# Antibody Fv variants against a bacterial stress-response A/B barrel domain-containing protein

Target sequence: MIRHIVMVKLPQEIRAEAVEAIEAGMAPLPGKLSEIKYMDVGANISSSPKAHDLAIVLDFEDEAGLGVFAADPDHKEVVSYIRSRAESISIVDYVL

Starting Fv, numbered sequentially along each chain: VH: EVQLEQSGAELMKPGASVKISCKATGYILSAYPMEWIKQRPGHSLEWIGEIYPRSNTGYYNEKVKGKVTFTADASSNTAYMQLSSLTSEDSAVYYCARFPTPYEYWGQGTTLTVSS VL: DIELTQSPATLSVTPGDSVSLSCRASQSIESFLHWYQQKSHESPRLLIKYANSLESGIPSRFSGSGSGTDFTLSINSVETEDFGVYFCQQALQLPFTFGGGTKLDIK

The predicted pose of the binder on its target:
Amino acid sequence: MIRHIVMVKLPQEIRAEAVEAIEAGMAPLPGKLSEIKYMDVGANISSSPKAHDLAIVLDFEDEAGLGVFAADPDHKEVVSYIRSRAESISIVDYVL
Amino acid sequence: EVQLEQSGAELMKPGASVKISCKATGYILSAYPMEWIKQRPGHSLEWIGEIYPRSNTGYYNEKVKGKVTFTADASSNTAYMQLSSLTSEDSAVYYCARFPTPYEYWGQGTTLTVSS
Amino acid sequence: DIELTQSPATLSVTPGDSVSLSCRASQSIESFLHWYQQKSHESPRLLIKYANSLESGIPSRFSGSGSGTDFTLSINSVETEDFGVYFCQQALQLPFTFGGGTKLDIK
């Protein structure tokens, strides 16, 4: 089992709407992609200056499943949104 | 069915201002950003920016700083683009298109002609 | 800004010919490249998304390939309704940018 974690920091002026757009774009993916074994998308509640604005946590059985997810067009729409607007993106993958 | 209907062609003089509308039907305007794209005759498409309708926040291409202002009106389900201090360089077809990329839903375009 | 260079600028063909249109990016855009068709006095129409995914309702004679910096739109057996201008667009980085277009003309 592989856990894929993404943390995103967004420009202040679009933060609330951008978080909602990312949540909405991610929400239907588990219903479309059986390779997603677990998904959680959470908005930040911390006031820490080190905090990002949201986290995405995904579990896949193996690297092949992660590859199917990475190639999916509906997922790529969310990636395009994040990559083009985010101030910072941090990623970690690890074995469960 | 999602449709974007833009206001009609405009003939304007240099120095004037104009407001182009994009009325959304088939969805609630505040659910998605609205994108604006310019196309001058014989030129390619140019991304102008986007409006986040809920907060009325515009995000603009640096090339149009001070030229363009985006607004949205929830009651009429309509997004607007205002161009100020018009010059002949502003003569173009202007499109609205709904987020996300790739753009599936485009307005029909509004032709702006700026002529002395 | 990421610059997209399309070639050729104009391509004159007879219906039934097969063609390839090129789009090159000034830096890697991975697979975040879309293709649009635009006919005279119309808004653009989406054809291909993410380099190689055919949009629903688009004829299968259209296909896309490439990744990174080099991309190709192919039309197998051009039909009369295919004449128009074709634009590529990168969707990786703001500002989003479009190629200069390739005009597909009847010979």

All structures and binding effects below came from computation, not measurement.

## Trial 1: tyrosine in place of VL Glu30, glutamine in place of VL Leu92, asparagine in place of VL Leu94

Predicted binding of this variant showed a large loss relative to the parent sequence, here the starting Fv. No reliable complex emerged. Glu30 had formed a salt bridge with target Arg83, while the leucines lay against target Arg83 and Ser84. Removing charge and nonpolar packing together may have loosened this edge.

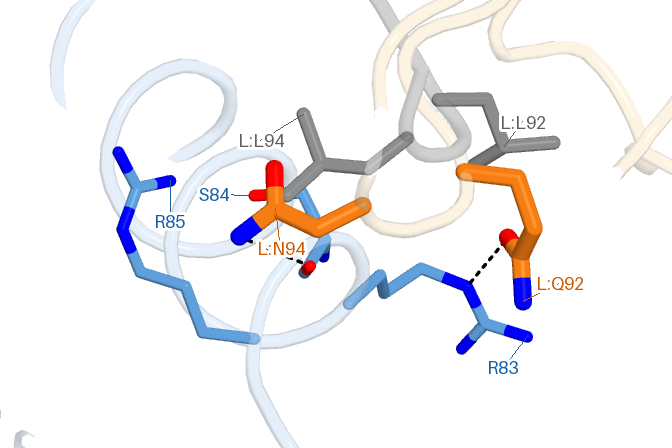
VL Gln92 and Asn94 (orange) in place of leucines (gray), with target Arg83, Ser84 and Arg85 (blue). The close-ups each come from a single predicted structure, whose polar contacts are dashed; the text counts only contacts that most of the models share.

## Trial 2: isoleucine in place of VH Tyr52, serine in place of VL Glu30, phenylalanine in place of VL Leu92

This combination was a steep predicted regression, with no dependable pose. Tyr52 had covered target Ile14 and Glu17 and hydrogen-bonded to target Tyr81 and Arg85. Isoleucine lacks its ring and hydroxyl, but both VL partners of target Arg83 also changed, obscuring the cause.

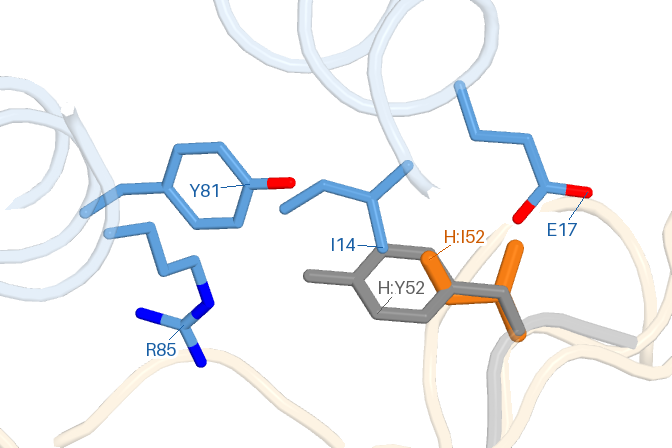
VH isoleucine in place of Tyr52, overlaid on the earlier pose, with target Ile14, Glu17, Tyr81 and Arg85.

## Trial 3: lysines in place of VL Phe32 and Tyr50

The lysines appeared highly detrimental to predicted binding, and the pose became uncertain. Phe32 had rested on target Lys76, Val79 and Ser80, and Tyr50 on target Pro73, Lys76 and Glu77. Positive charges beside Lys76 were plausibly poor substitutes for these rings.

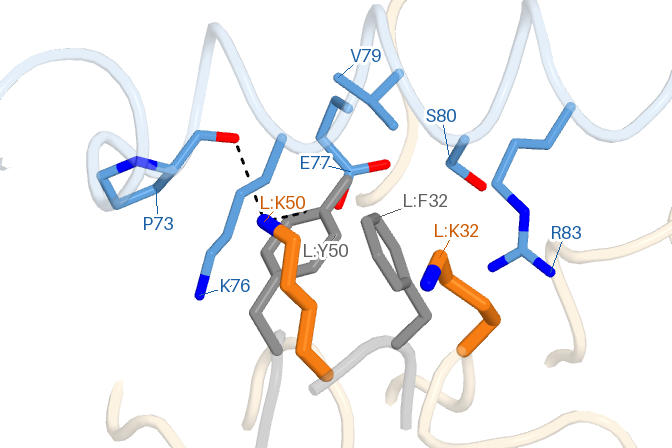
VL lysines in place of Phe32 and Tyr50, with target Pro73, Lys76, Glu77, Val79 and Ser80.

## Trial 4: isoleucine in place of VH Glu35, histidine in place of VH Tyr52

Per the model, these mutations probably impaired recognition of the target. His52 still covered target Ile14 and Glu17 but lost the hydrogen bonds to target Tyr81 and Arg85, and position 35 no longer brushed Arg85. The smaller, more polar ring or the missing acid could have been responsible.

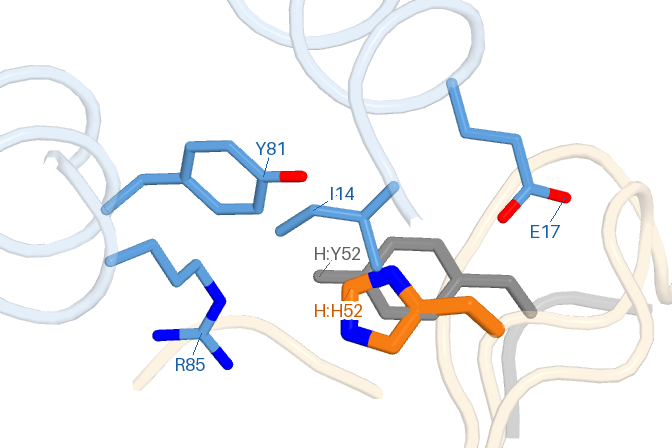
VH histidine in place of Tyr52, with target Ile14, Glu17, Tyr81 and Arg85.

## Trial 5: tyrosine in place of VH Phe99, glutamine in place of VL Glu30

Computed binding fell far below that of the parent sequence, and no trustworthy pose remained. Phe99, which had leaned on target Tyr81, acquired a hydroxyl, while glutamine removed the charge that paired with target Arg83. Their effects could not be separated.

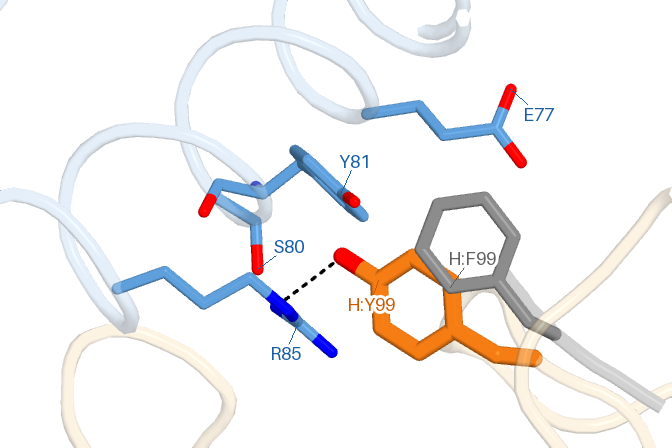
VH tyrosine in place of Phe99, with target Glu77, Ser80, Tyr81 and Arg85.

## Trial 6: tyrosine in place of VL Leu94

This mutation was a predicted regression. The ring extended the leucine's packing from target Ser84 to Arg85, and VH gained contacts, but VL Phe32 left target Lys76. The bulkier residue may have shifted the Fv unfavorably.

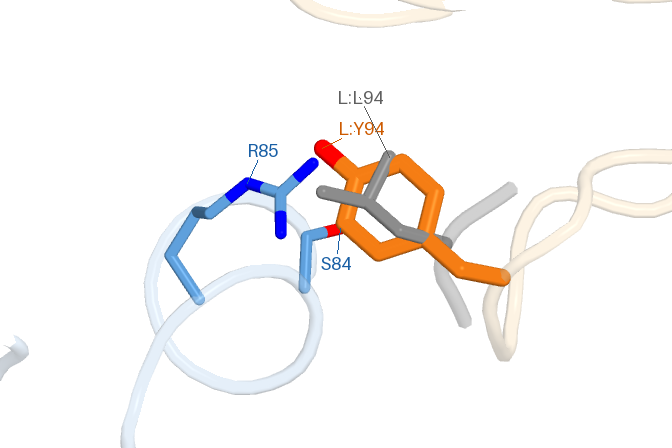
VL tyrosine in place of Leu94, with target Ser84 and Arg85.

## Trial 7: histidine in place of VH Glu50, leucine in place of VH Thr57, serine in place of VL Phe96

The set appeared severely detrimental to modelled binding, leaving the complex unresolved. Glu50 had formed a salt bridge with target Arg85, Thr57 had touched target Glu13, and Phe96 had covered target Ser84. Losing an acid and a ring at neighboring target residues was a plausible cause.

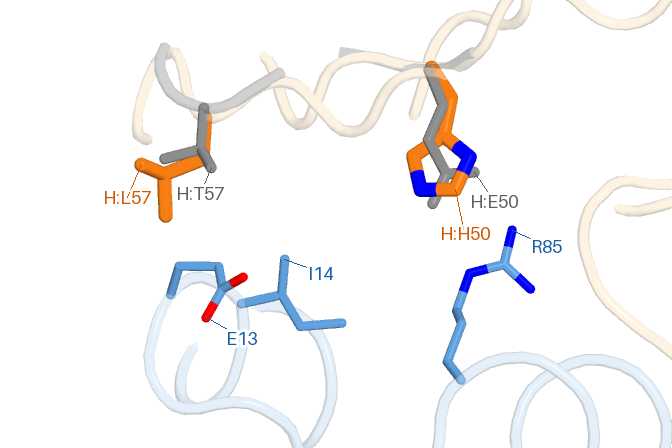
VH Leu57 and His50 in place of threonine and glutamate, overlaid on the earlier pose, with target Glu13, Ile14 and Arg85.

## Trial 8: glycine in place of VH Ala31, valine in place of VH Thr57

Per the model, this pair probably enhanced recognition, and it became the parent sequence. Valine kept the contact with target Glu13 and added target Ile14, a nonpolar partner suited to a methyl replacing a hydroxyl. Gly31 edged toward the target, VH Tyr32 settled onto target Ala21 and Tyr81, and VH Tyr59 reached Ile14. Either mutation could have driven the gain.

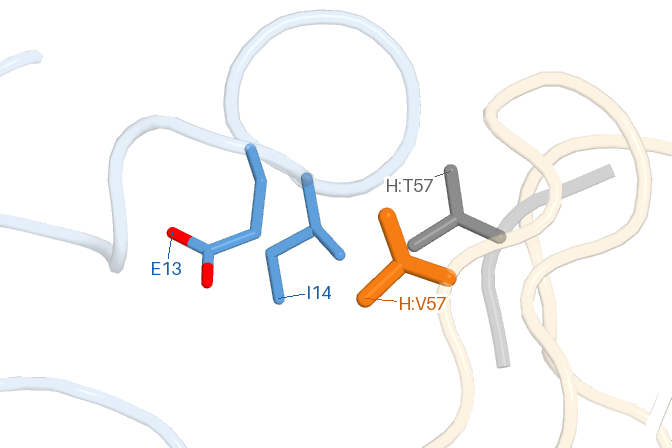
VH valine in place of Thr57, with target Glu13 and Ile14.

## Trial 9: valine in place of VH Tyr52, tyrosine in place of VL Glu30, glutamine in place of VL Leu94

Predicted binding showed a large loss, without a credible pose. The mutations removed the ring over target Ile14 and Glu17, the acid facing target Arg83 and the leucine on target Ser84. Every variant lacking Glu30 fared this badly, although each carried other mutations.

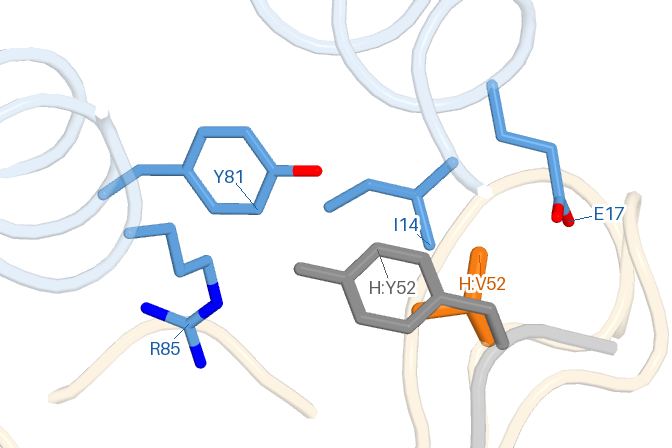
VH valine in place of Tyr52, overlaid on the earlier pose, with target Ile14, Glu17, Tyr81 and Arg85.

## Trial 10: aspartate in place of VL Tyr50, threonine in place of VL Ser53

This pair brought essentially no predicted change and was not retained. Asp50 kept only target Lys76, giving up target Pro73 and Glu77, while Thr53 pressed more closely on Pro73. That packing, or an acid near Lys76, may have compensated for the ring.

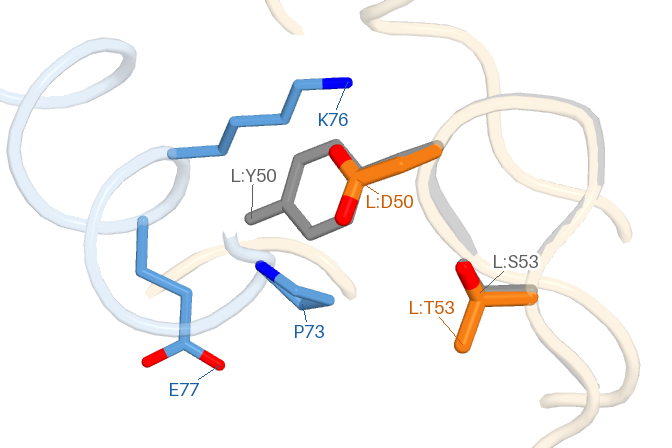
VL Asp50 and Thr53 in place of tyrosine and serine, with target Pro73, Lys76 and Glu77.

## Trial 11: phenylalanine in place of VH Tyr52, isoleucine in place of VH Thr101, glutamine in place of VL Ser53

These mutations appeared inconsequential for predicted binding and were set aside. Phe52 lost the hydrogen bond to target Arg85 but nestled among target Ile14, Glu17, Tyr81 and Arg85, suggesting that the ring mattered more than its hydroxyl. Ile101 gave up the hydrogen bond to target Ser80, while Gln53 settled on target Pro73.

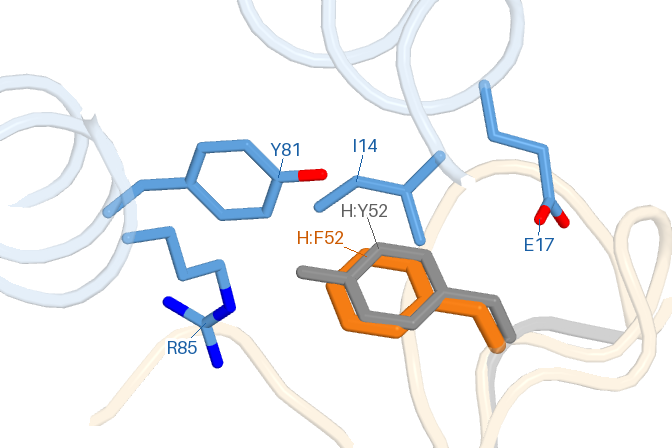
VH phenylalanine in place of Tyr52, with target Ile14, Glu17, Tyr81 and Arg85.

## Trial 12: tyrosine in place of VH Glu35, glutamate in place of VL Tyr50, asparagine in place of VL Ala91

Per the model, recognition probably stayed intact, and the parent sequence was kept. Tyr35 offered target Arg85 a hydrogen bond where Glu35 had by then formed a salt bridge. Glu50 held target Pro73 and Lys76 but not Glu77. Asn91 added a hydrogen bond to target Ser80, and VL Lys49 paired with target Asp74, perhaps offsetting lost VH Tyr32 packing.

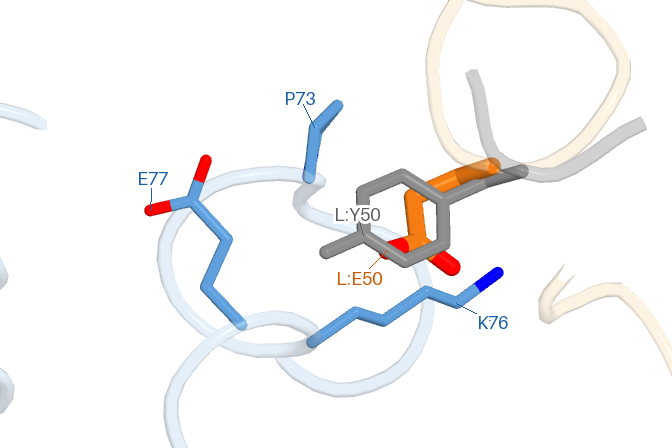
VL glutamate in place of Tyr50, with target Pro73, Lys76 and Glu77.

## Trial 13: tyrosine in place of VH Ser55

Computed binding dropped sharply. Serine had hydrogen-bonded to target Glu17 through backbone and side chain, whereas tyrosine merely lay against it. VH Arg54 also lost its backbone bond to Glu17, and VH Tyr32 its packing, suggesting that the ring displaced the loops.

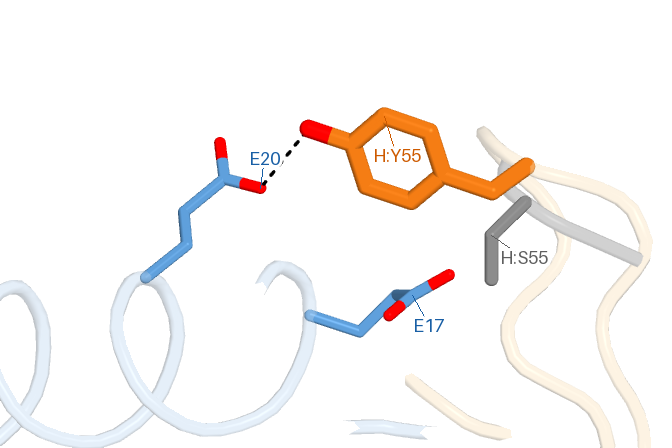
VH tyrosine in place of Ser55, the old binder overlaid on the new pose, with target Glu17 and Glu20.

## Trial 14: isoleucine in place of VL Phe32

This mutation was a large predicted regression. Isoleucine left target Lys76 and only grazed target Val79 and Ser80, while VH Tyr32 lost its packing too. Hydrophobicity alone seemed insufficient without the broad, flat ring.

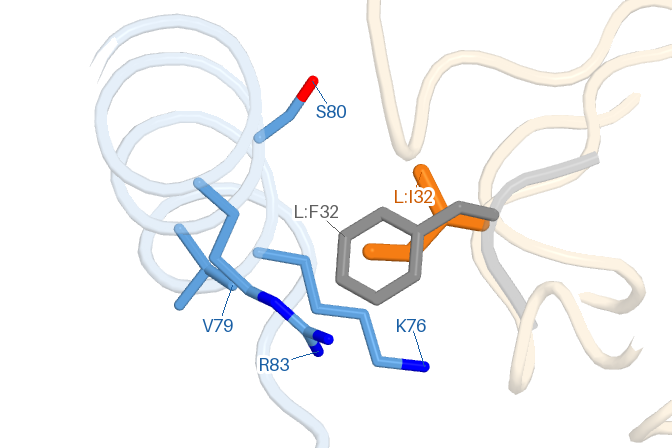
VL isoleucine in place of Phe32, with target Lys76, Val79, Ser80 and Arg83.

## Trial 15: leucine in place of VH Pro53

Leucine appeared beneficial to predicted binding and was carried forward. Like proline, it hardly met target Glu17, so the effect was probably indirect. Freeing the backbone may have let the adjacent loop settle: VH Ser30 gained a hydrogen bond to target Glu20, and VH Tyr32 to the backbone of target Ala21.

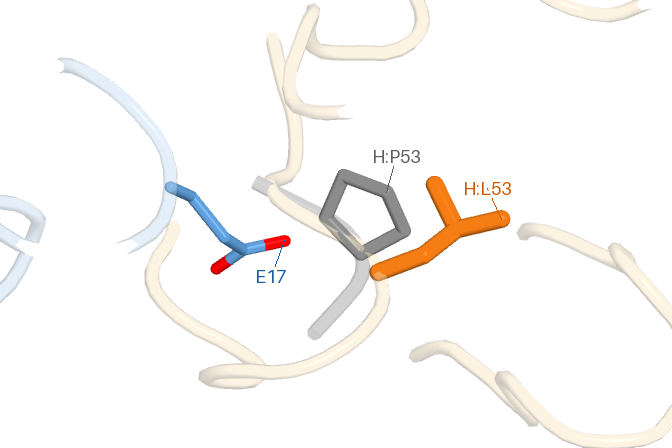
VH leucine in place of Pro53, with target Glu17.

## Trial 16: aspartate in place of VH Ser55, tyrosine in place of VL Leu92

Per the model, this pair probably impaired recognition. Asp55 kept the backbone bond to target Glu17 but replaced the serine's side-chain bond with a nearby like charge. Repulsion may have outweighed the new backbone bond between Tyr92 and target Arg83.

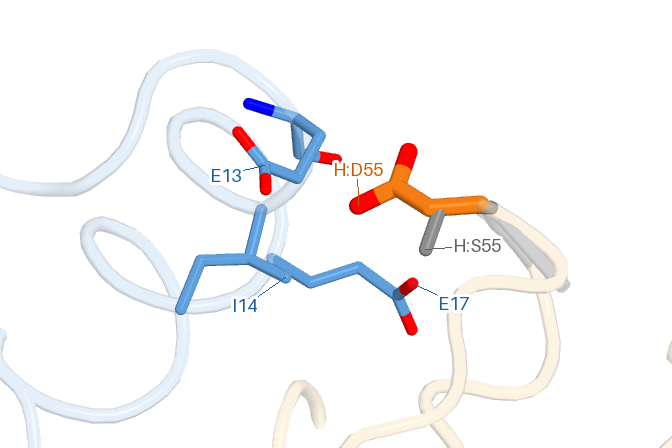
VH aspartate in place of Ser55, with target Glu13, Ile14 and Glu17.

## Trial 17: leucine in place of VH Ser30, methionine in place of VH Tyr32, glutamine in place of VL Leu92

Predicted binding showed a loss relative to the parent sequence. Leu30 forfeited the hydrogen bond to target Glu20, and Gln92 drew back from target Arg83; either could have been costly. Met32 preserved packing on target Ala21 and Tyr81, without the hydrogen bond to Ala21.

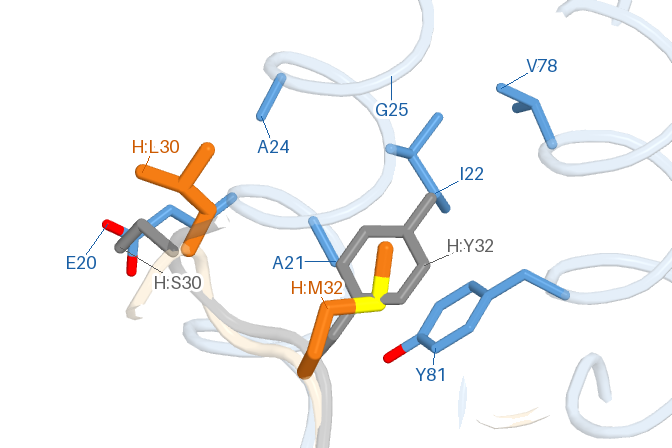
VH Met32 and Leu30 in place of tyrosine and serine, with target Glu20, Ala21 and Tyr81.

## Trial 18: leucine in place of VH Tyr32, arginine in place of VH Phe99, serine in place of VL Ala91

This combination was a predicted improvement and was retained. Arg99 traded packing on target Tyr81 and Arg85 for a salt bridge with target Glu77, and Ser91 added a side-chain hydrogen bond to target Ser80. Leu32 still covered target Ala21 and Tyr81, suggesting that the tyrosine's hydrogen bond was dispensable. The new polar pairings plausibly helped, though neither was tested alone.

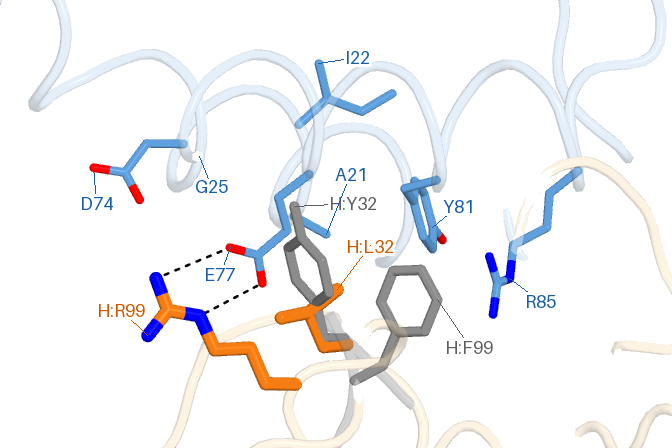
VH Leu32 and Arg99 in place of tyrosine and phenylalanine, with target Ala21, Glu77, Tyr81 and Arg85.

## Final design and target preferences

The best design combined the mutations of trials 8, 15 and 18. It was predicted to bind far better than the starting Fv, with a confidently modelled interface.

Final Fv: VH: EVQLEQSGAELMKPGASVKISCKATGYILSGLPMEWIKQRPGHSLEWIGEIYLRSNVGYYNEKVKGKVTFTADASSNTAYMQLSSLTSEDSAVYYCARRPTPYEYWGQGTTLTVSS VL: DIELTQSPATLSVTPGDSVSLSCRASQSIESFLHWYQQKSHESPRLLIKYANSLESGIPSRFSGSGSGTDFTLSINSVETEDFGVYFCQQSLQLPFTFGGGTKLDIK

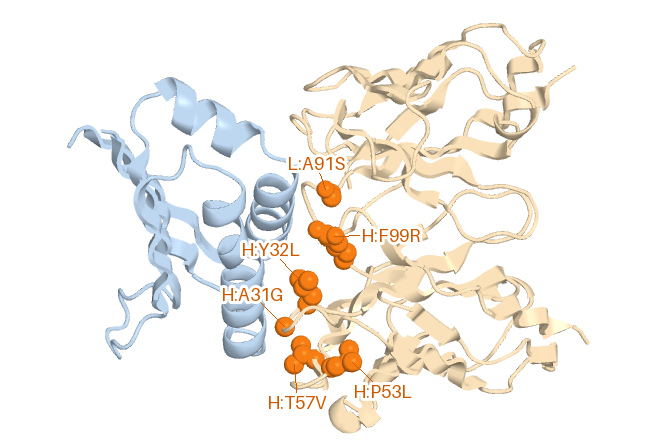
The final complex, with the target pale blue, the binder pale orange and side chains differing from the start as orange spheres.

The predictions favored complementary charges along the target's helices: acids at VH 50 for target Arg85 and VL 30 for target Arg83, and arginines at VH 54 for target Glu17 and Glu20 and VH 99 for target Glu77. Small hydroxyl side chains suited VH 55, VH 30 and VL 91, facing target Glu17, Glu20 and Ser80, respectively. Six-membered aromatic rings were preferred at VH 52 and VL 32, with aliphatic residues at VH 32 and VH 57 covering target Ala21, Tyr81 and Ile14. Leucine was favored over proline at VH 53, and VL 50 tolerated acids.

Single mutations argued against tyrosine at VH 55 or VL 94 and isoleucine at VL 32. Combined mutations suggested, less firmly, avoiding an acid beside target Glu17, lysines beside target Lys76, and removal of the acids at VH 50 and VL 30.